# Shaping a two-helix minibinder against bacterioferritin

The target, the bacterial iron-storage protein bacterioferritin: MELIAAKKDKIFQALNAILEHEMAGVVRYTHYSLMIIGHGRIPIVSWMRAQAQESLTHATQAGEMITHFGEHPSLKIAPLTETHKHNIDEILTESLEHEHGALKLYRELLALAEEAKSIILEEYARGLIVEEETHIGEVEKMLKRPF

The starting binder, 63 residues long: SWEEERQEAIKTTENYLEWARRHYKYYTEEVPDPNDPDVQLDIENLEFLIKALEEWLEFVRSQ

A model of the two together, with the target as the first chain:
Amino acid sequence: MELIAAKKDKIFQALNAILEHEMAGVVRYTHYSLMIIGHGRIPIVSWMRAQAQESLTHATQAGEMITHFGEHPSLKIAPLTETHKHNIDEILTESLEHEHGALKLYRELLALAEEAKSIILEEYARGLIVEEETHIGEVEKMLKRPF
Amino acid sequence: SWEEERQEAIKTTENYLEWARRHYKYYTEEVPDPNDPDVQLDIENLEFLIKALEEWLEFVRSQ
């Protein structure tokens, strides 16, 4: 009984960490889109807008999952450090760090979901991992193309 | 306390919203060519962010 309750607490903490990180992503990717300067920026700015919109979707899904378990979602947005970068490669490198941070959180949720034998959380976490690895691959391709 | 966390969340969200509205004003009212497609993309991104933060602020205030 205490073990089950402790597993619920850790799952709740993991979901809230995702919520907070994804809300920071909404602000982060919008900020990045404004910092990109130069010829050919439009496709990268469009990609970053899509990431901001997707971050809001993921935050909403995390919040719905939290309330599904009868818990209250966190009100916090994860911290952002502004680096004042304008170079596309530097901004994309920072976005990789954010995406890897998200991937770590999703993998932690998956491990907890598997331990709890929760199919809904397992499928949710696996879906997020697939999307995040796709985003990381896209950023890595952008970094390898000379512009 | 919960109330202190809520008030801090309100302040954080208001600060981001102020930042977004300041940039929105610049791109809509102060840039030389607001009809430039690059500027229009920036305006659209800021409109999305402002709406998202306004909805988040309403949620936080209701808690």

The site spans a helical surface and a neighboring loop. The target's M23, V26, V27, T30 and L34 form a mostly nonpolar strip, with R41 and R49 toward one end and the loop carrying L75 and I77 toward the other. The binder lays two helices across it, offering acidic side chains to the arginines and mostly hydrophobic ones elsewhere.

All structures and binding outcomes here are computed, and it would take experiments to confirm them. Each round mutates the working design, meaning the best binder so far, and is judged against it.

## The arginines and S33

Round 1: What do D38L and E44W do to the binder?

Prediction: Predicted affinity decreases. The binder's D38 and E44 form salt bridges with the target's R41 and R49, respectively, and the mutant has no reliable placement. Neither leucine nor tryptophan can balance an arginine's charge, which plausibly explains the loss. The starting binder remains the working design.

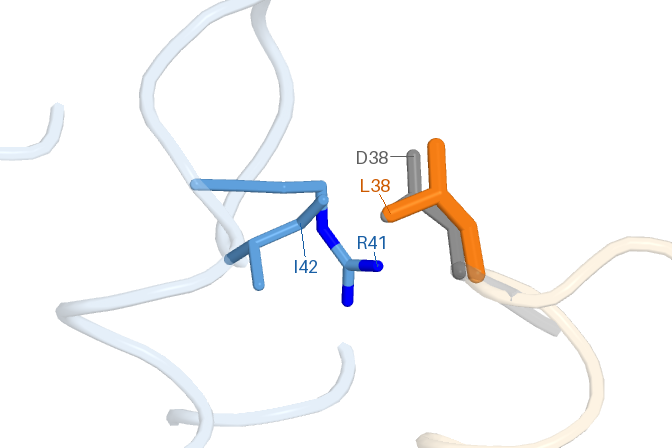
D38L beside target R41 and I42, with the old side chain in gray, the new one in orange and target residues in blue. Each close-up shows one of several predicted models, with close polar atoms joined by dashes; the text follows the consensus of the predictions, so the two can differ.

Round 2: How does the binder fare with N45Y and V60L?

Prediction: It underperforms badly in silico. Beforehand, N45 hydrogen-bonds to target S33 and lies against R49, while V60 meets target L75. Afterward, the binding arrangement is uncertain. Both replacements are larger, so crowding is possible at either position.

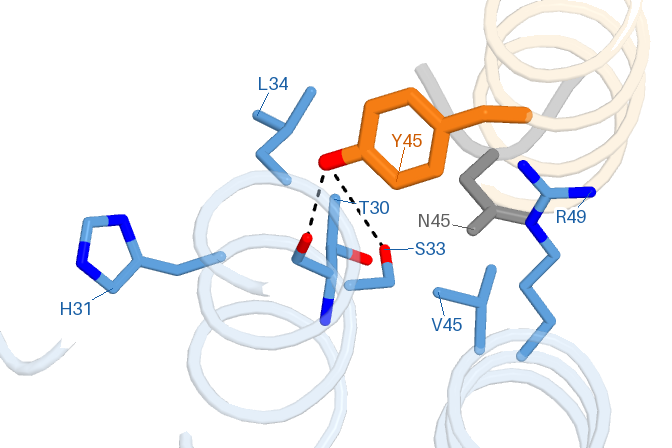
N45Y among target T30, H31, S33, L34, V45 and R49.

## Around the L75 loop

Round 3: What happens with H23E, L41A and W56K?

Prediction: The trio lowers predicted affinity. Position 23 keeps its contact with target L34, while the shortened residue 41 trades target I42 and V45 for R49. K56 gives up tryptophan's contact with target M23, but stays against L75 and hydrogen-bonds to the backbone of S74 and L75.

Elsewhere, target R49 switches its salt bridge from binder E44 to D42, D38 stops packing against target R41, and F48 loses target V26. These mixed changes point to no single culprit.

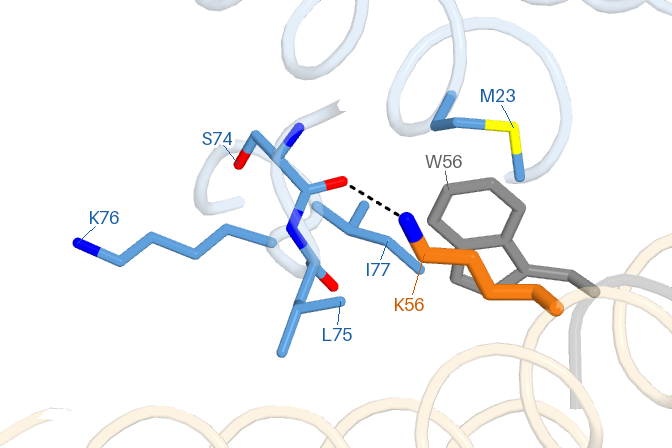
W56K with target M23 and loop residues S74 through I77.

Round 4: What is the effect of E5K, R6Y and F59I?

Prediction: This variant underperforms in silico. R6 and F59 both rest against target L75, whereas their replacements only graze it, and position 5 loses its faint contact with target K76. Binder W2 also leaves L75, although W56 gains a hydrogen bond to its backbone. Poorer coverage of this hydrophobic target residue is a likely cost.

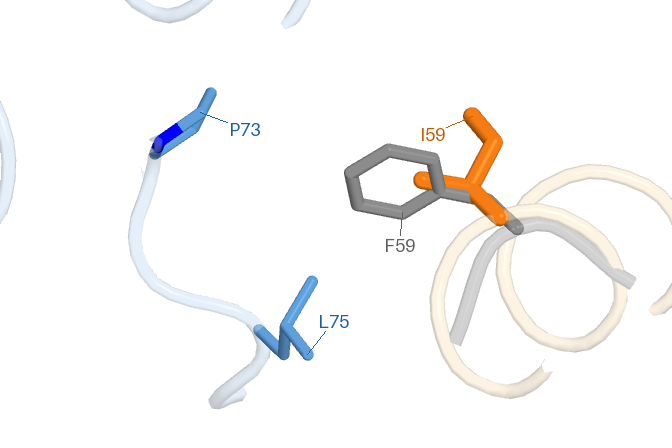
F59I beside target P73 and L75.

## The middle of helix 2

Round 5: How do L46I and F48M compare with the original residues?

Prediction: Predicted affinity decreases sharply. L46 sits against target L34, and F48 spans target V26, A52, Q53 and L56. The mutant cannot be placed with confidence. Since both replacements are hydrophobic, shape probably matters: isoleucine branches closer to the backbone than leucine, and methionine lacks phenylalanine's broad, rigid face.

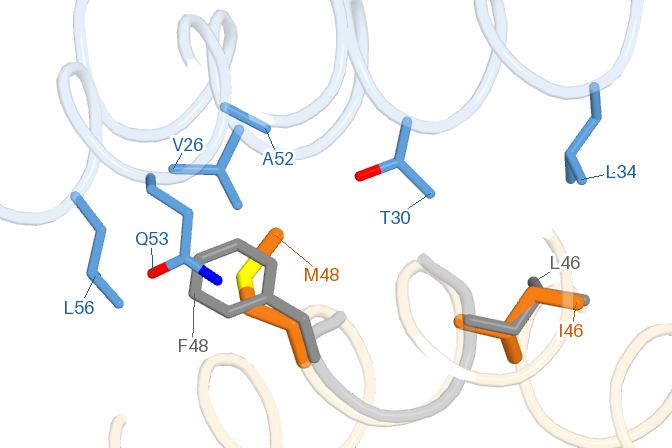
F48M and L46I with target V26, T30, L34, A52, Q53 and L56.

Round 6: What does N45I do on its own?

Prediction: It decreases predicted affinity. Isoleucine keeps the contact with target R49 and adds T30, but cannot make asparagine's hydrogen bond to S33. Binder D38 also stops packing against target R41. In this setting, the added nonpolar contact apparently falls short of repaying those losses.

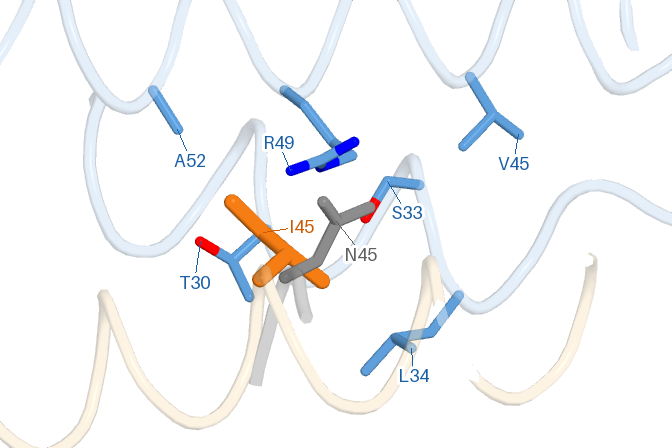
N45I near target T30, S33, L34 and R49.

Round 7: What comes of combining L41A, N45I and W56K?

Prediction: The combination outperforms the starting binder in silico and becomes the working design. A41 leaves target I42 and V45 and only brushes R49. I45 again gives up the bond to target S33, but now reaches Q53 as well as T30 and R49. K56 trades target M23 for backbone hydrogen bonds at S74 and L75, while still resting on L75.

Lysine suits such a loop because its amino group can donate to backbone carbonyls while its carbon chain covers a leucine. At the other end, binder D42 moves its salt bridge from target R41 to R49, replacing binder E44, and D38 loses its packing against R41.

Each of these mutations has already appeared in a variant that underperforms. They may depend on one another, or H23E may mask a benefit in round 3, so the credit belongs to the set.

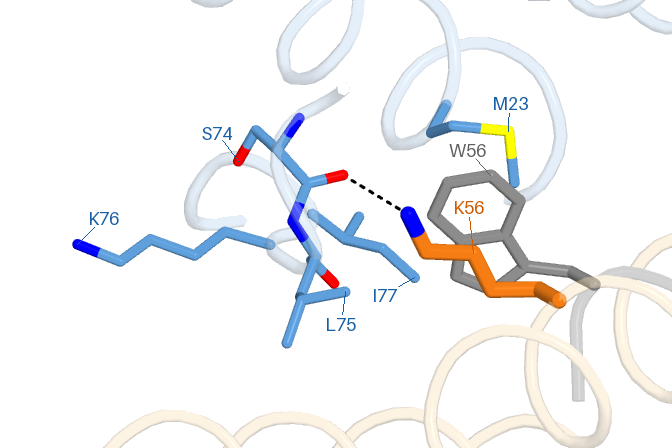
W56K alongside target M23, S74, L75, K76 and I77.

## Helix 1 and its neighbors

Round 8: Where do Y16L, A41E and F59L take the working design?

Prediction: Predicted affinity falls steeply. Before the change, Y16 covers target V27 and I77, F59 meets target L75, and A41 skims target R49. No dependable complex emerges for the mutant. Shrinking two aromatic residues may leave hydrophobic surface uncovered, though the glutamate's effect cannot be separated out.

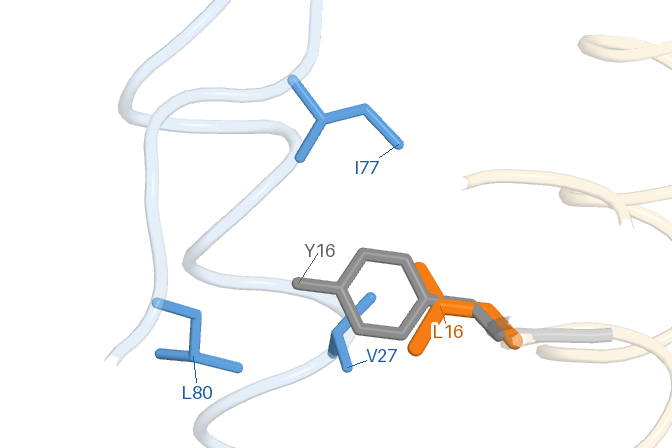
Y16L with target V27, I77 and L80, the variant overlaid on the earlier design's pose.

Round 9: What about R6V, A41R and L49G?

Prediction: The variant underperforms by a wide margin in silico. L49 normally nestles against target V26, V27 and T30, and R6 lies on target L75, but the mutant's position is unresolved. Glycine removes a central side chain and tends to destabilize helices. An arginine at binder position 41 could also repel the nearby target R49.

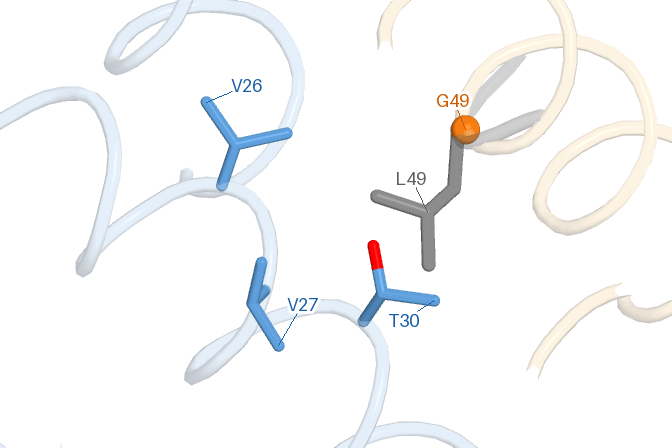
L49G with target V26, V27 and T30, the variant superimposed on the earlier design's pose.

Round 10: How does the binder respond to N15G and E55D?

Prediction: Predicted affinity increases, and both mutations join the working design. Neither position makes a lasting contact with the target before or after, so the contacts do not explain the gain.

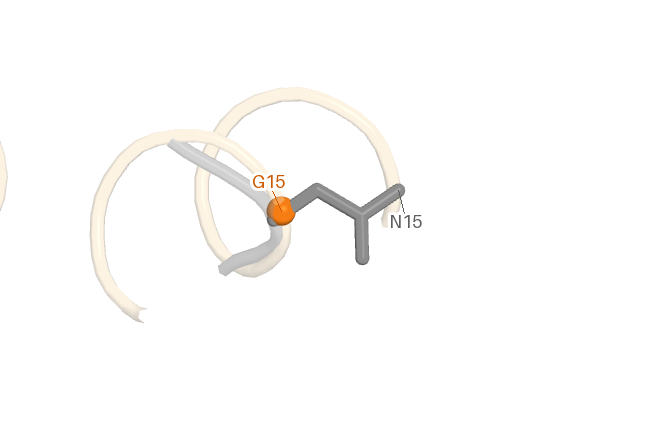
N15G, with no target residue close enough to draw.

## Helix 2 near M23 and I77

Round 11: What follows from K56R and V60M?

Prediction: There is a large decrease in predicted affinity. R56 keeps lysine's hydrogen bonds to the target's S74 and L75 backbone, but packs against M23 instead of L75. M60 contacts target L75, as valine does.

The other losses lie elsewhere: binder I45, F59 and Q63 lose target Q53, P73 and L75, respectively. The larger side chains may shift the binder enough to loosen its fit, even with the hydrogen bonds intact.

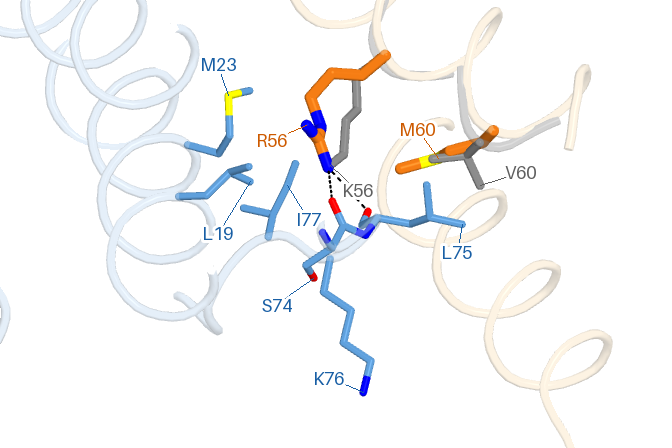
K56R and V60M with target L19, M23 and S74 through I77.

Round 12: What does the single mutation L53Q change?

Prediction: The binder underperforms heavily in silico. L53 makes only glancing contact with target V27, yet the glutamine variant has no trustworthy bound arrangement. Leucine may support the binder's own core or seal a nonpolar part of the interface, where a polar amide would be costly to bury.

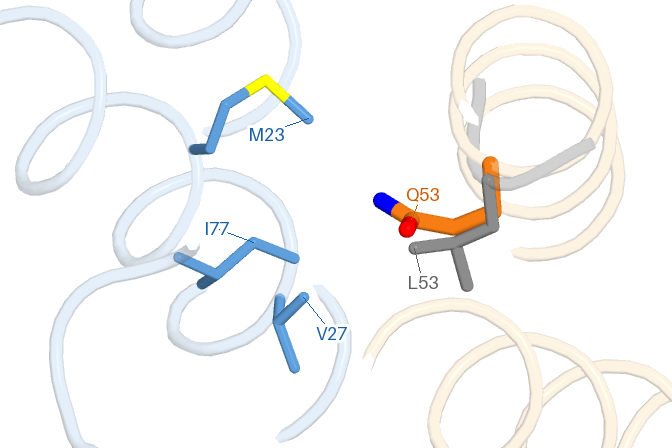
L53Q near target M23, V27 and I77.

Round 13: How do D42E and L53Y fare together?

Prediction: Predicted affinity decreases greatly. D42 lies against target L34 and pairs with R49, while L53 lightly touches target V27. The mutant's contacts are too uncertain to read. Glutamate preserves the charge but lengthens its reach, and tyrosine adds bulk and a hydroxyl, so either could upset the fit.

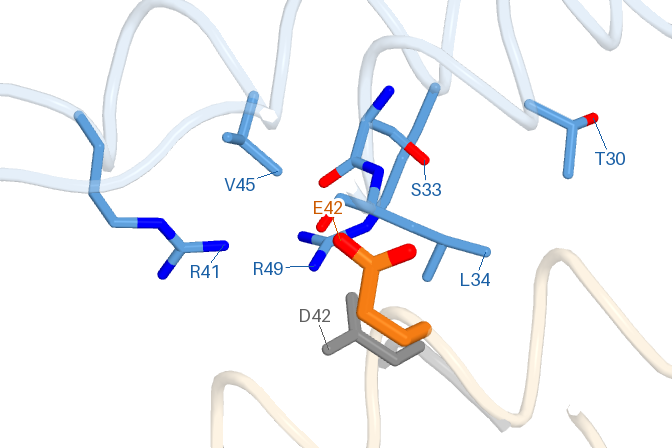
D42E near target L34, R41 and R49, the variant laid over the earlier design's pose.

Round 14: What is the outcome of D42N and K56E?

Prediction: In silico, the pair strongly underperforms the working design. N42 retains target L34, but the salt bridge to R49 becomes a neutral hydrogen bond. E56 loses lysine's backbone bonds and merely grazes target M23, L75, K76 and I77, as expected for a carboxylate that cannot donate to carbonyls. Both changes plausibly cost more than binder H23 gains by contacting target L34.

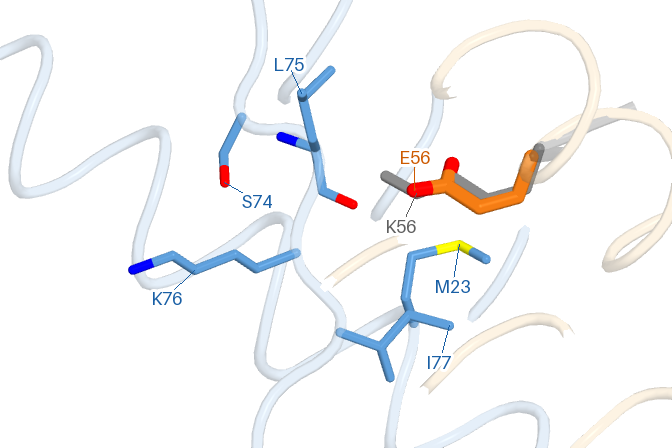
K56E beside target M23 and loop residues S74 through I77.

Round 15: What happens with T13V alone?

Prediction: It outperforms in silico and is carried forward. Threonine and valine both just brush target I77, and binder K56 actually loses its hydrogen bond to the target's L75 backbone, so the contacts offer no clear explanation. Swapping a hydroxyl for a methyl group may simply suit the nonpolar surroundings.

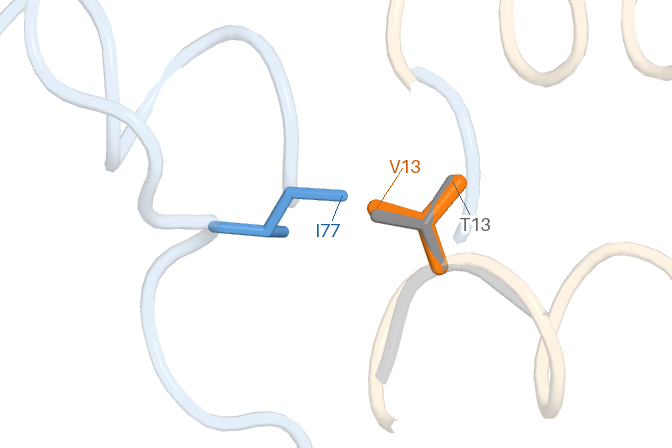
T13V next to target I77.

## Across the binding face

Round 16: What do D38L, I45M and K56I do together?

Prediction: They decrease predicted affinity substantially. In the working design, D38 now pairs with target R41 and R49, I45 meets target T30, R49 and Q53, and K56 bonds to the target's S74 backbone. The mutant finds no convincing placement. Removing polar anchors at both ends is a likely cause, with methionine's share unknown.

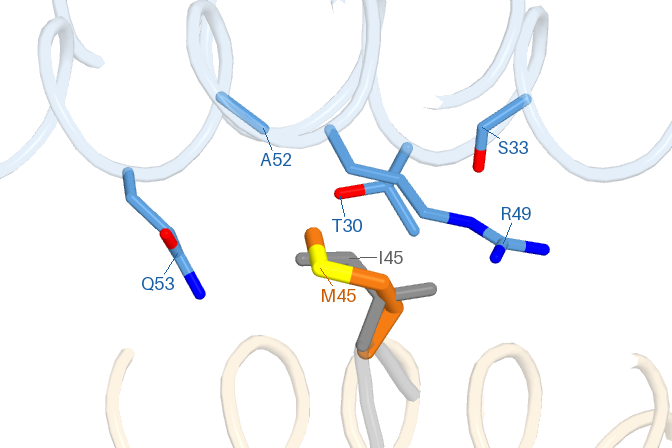
I45M among target T30, S33, R49, A52 and Q53.

Round 17: How does a binder carrying A9S, A52L and F59N compare?

Prediction: It underperforms markedly in silico. Binder A9 contacts target L75, binder A52 contacts target L56, and F59 covers target P73 and L75. How the mutant would sit is unclear. Serine and asparagine bring polar groups to a hydrophobic patch, while leucine may overfill alanine's space.

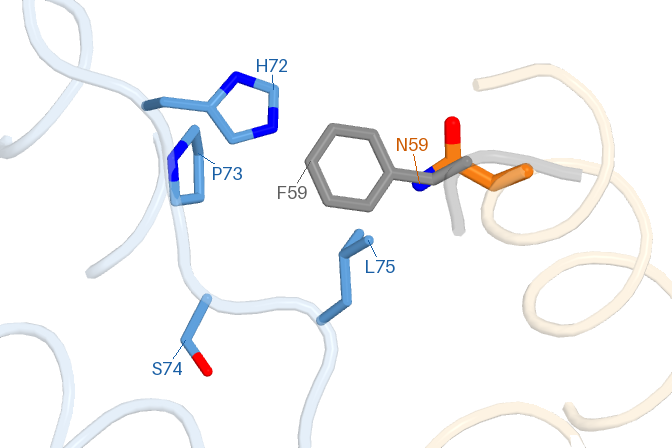
F59N beside target H72, P73, S74 and L75.

Round 18: What results from Y16M, I45H and L53F?

Prediction: Predicted affinity drops far below that of the working design. Y16 spans target V27, I77 and L80, I45 fits against target T30, R49 and Q53, and L53 skims target V27 and I77. The mutant yields no reliable complex. Removing one ring and adding two others may spoil the match in shape.

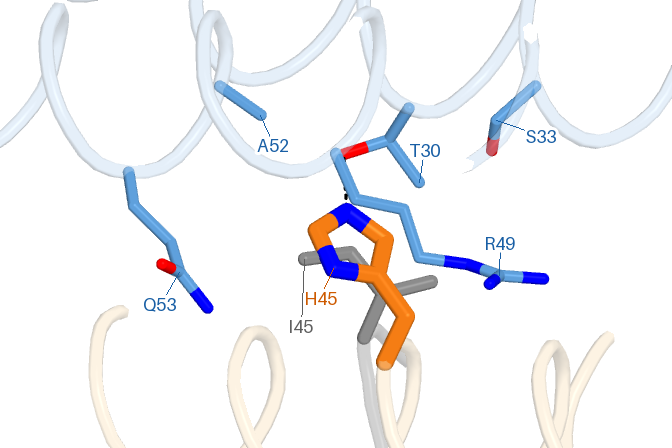
I45H with target T30, S33, R49, A52 and Q53.

## The whole interface

The best design comes from round 15 and carries T13V, N15G, L41A, N45I, E55D and W56K. It far outperforms the starting binder in silico, and its interface is predicted with confidence.

Its sequence: SWEEERQEAIKTVEGYLEWARRHYKYYTEEVPDPNDPDVQADIEILEFLIKALEDKLEFVRSQ

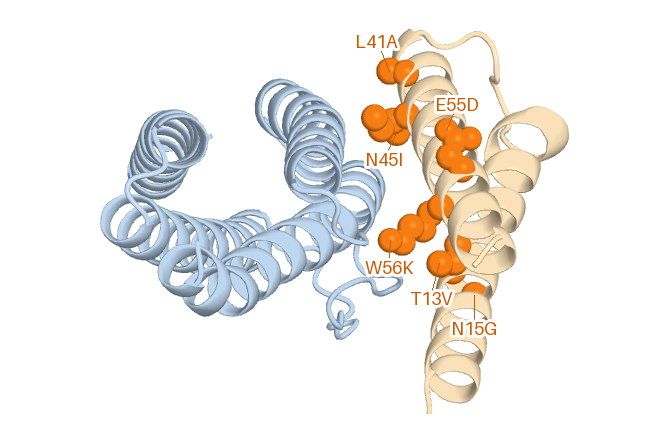
The final complex, with the target in pale blue, the binder in pale orange and side chains that differ from the start as orange spheres.

Along the target's helices, the predictions favor a closely fitted hydrophobic face. That means aromatic binder residues at 16 and 48, leucine at 49, and W19, Y27 and L46 around target L34. They also favor valine over threonine at 13 and leucine over glutamine at 53, although both positions hardly reach the target.

At the ends of the site, the favored binder offers aspartates at 38 and 42 to the target's arginines and lysine at 56 to the loop backbone, with R6, A9, F59, V60 and Q63 surrounding target L75. K56, A41 and I45 are supported as a set, as are G15 and D55.

Most of the cautions come from combined mutations, so they are best read as patterns. The predictions disfavor neutralizing the aspartates, putting an acid at 56, stripping away aromatic or leucine packing, and adding bulk at 45, 52, 53 or 60.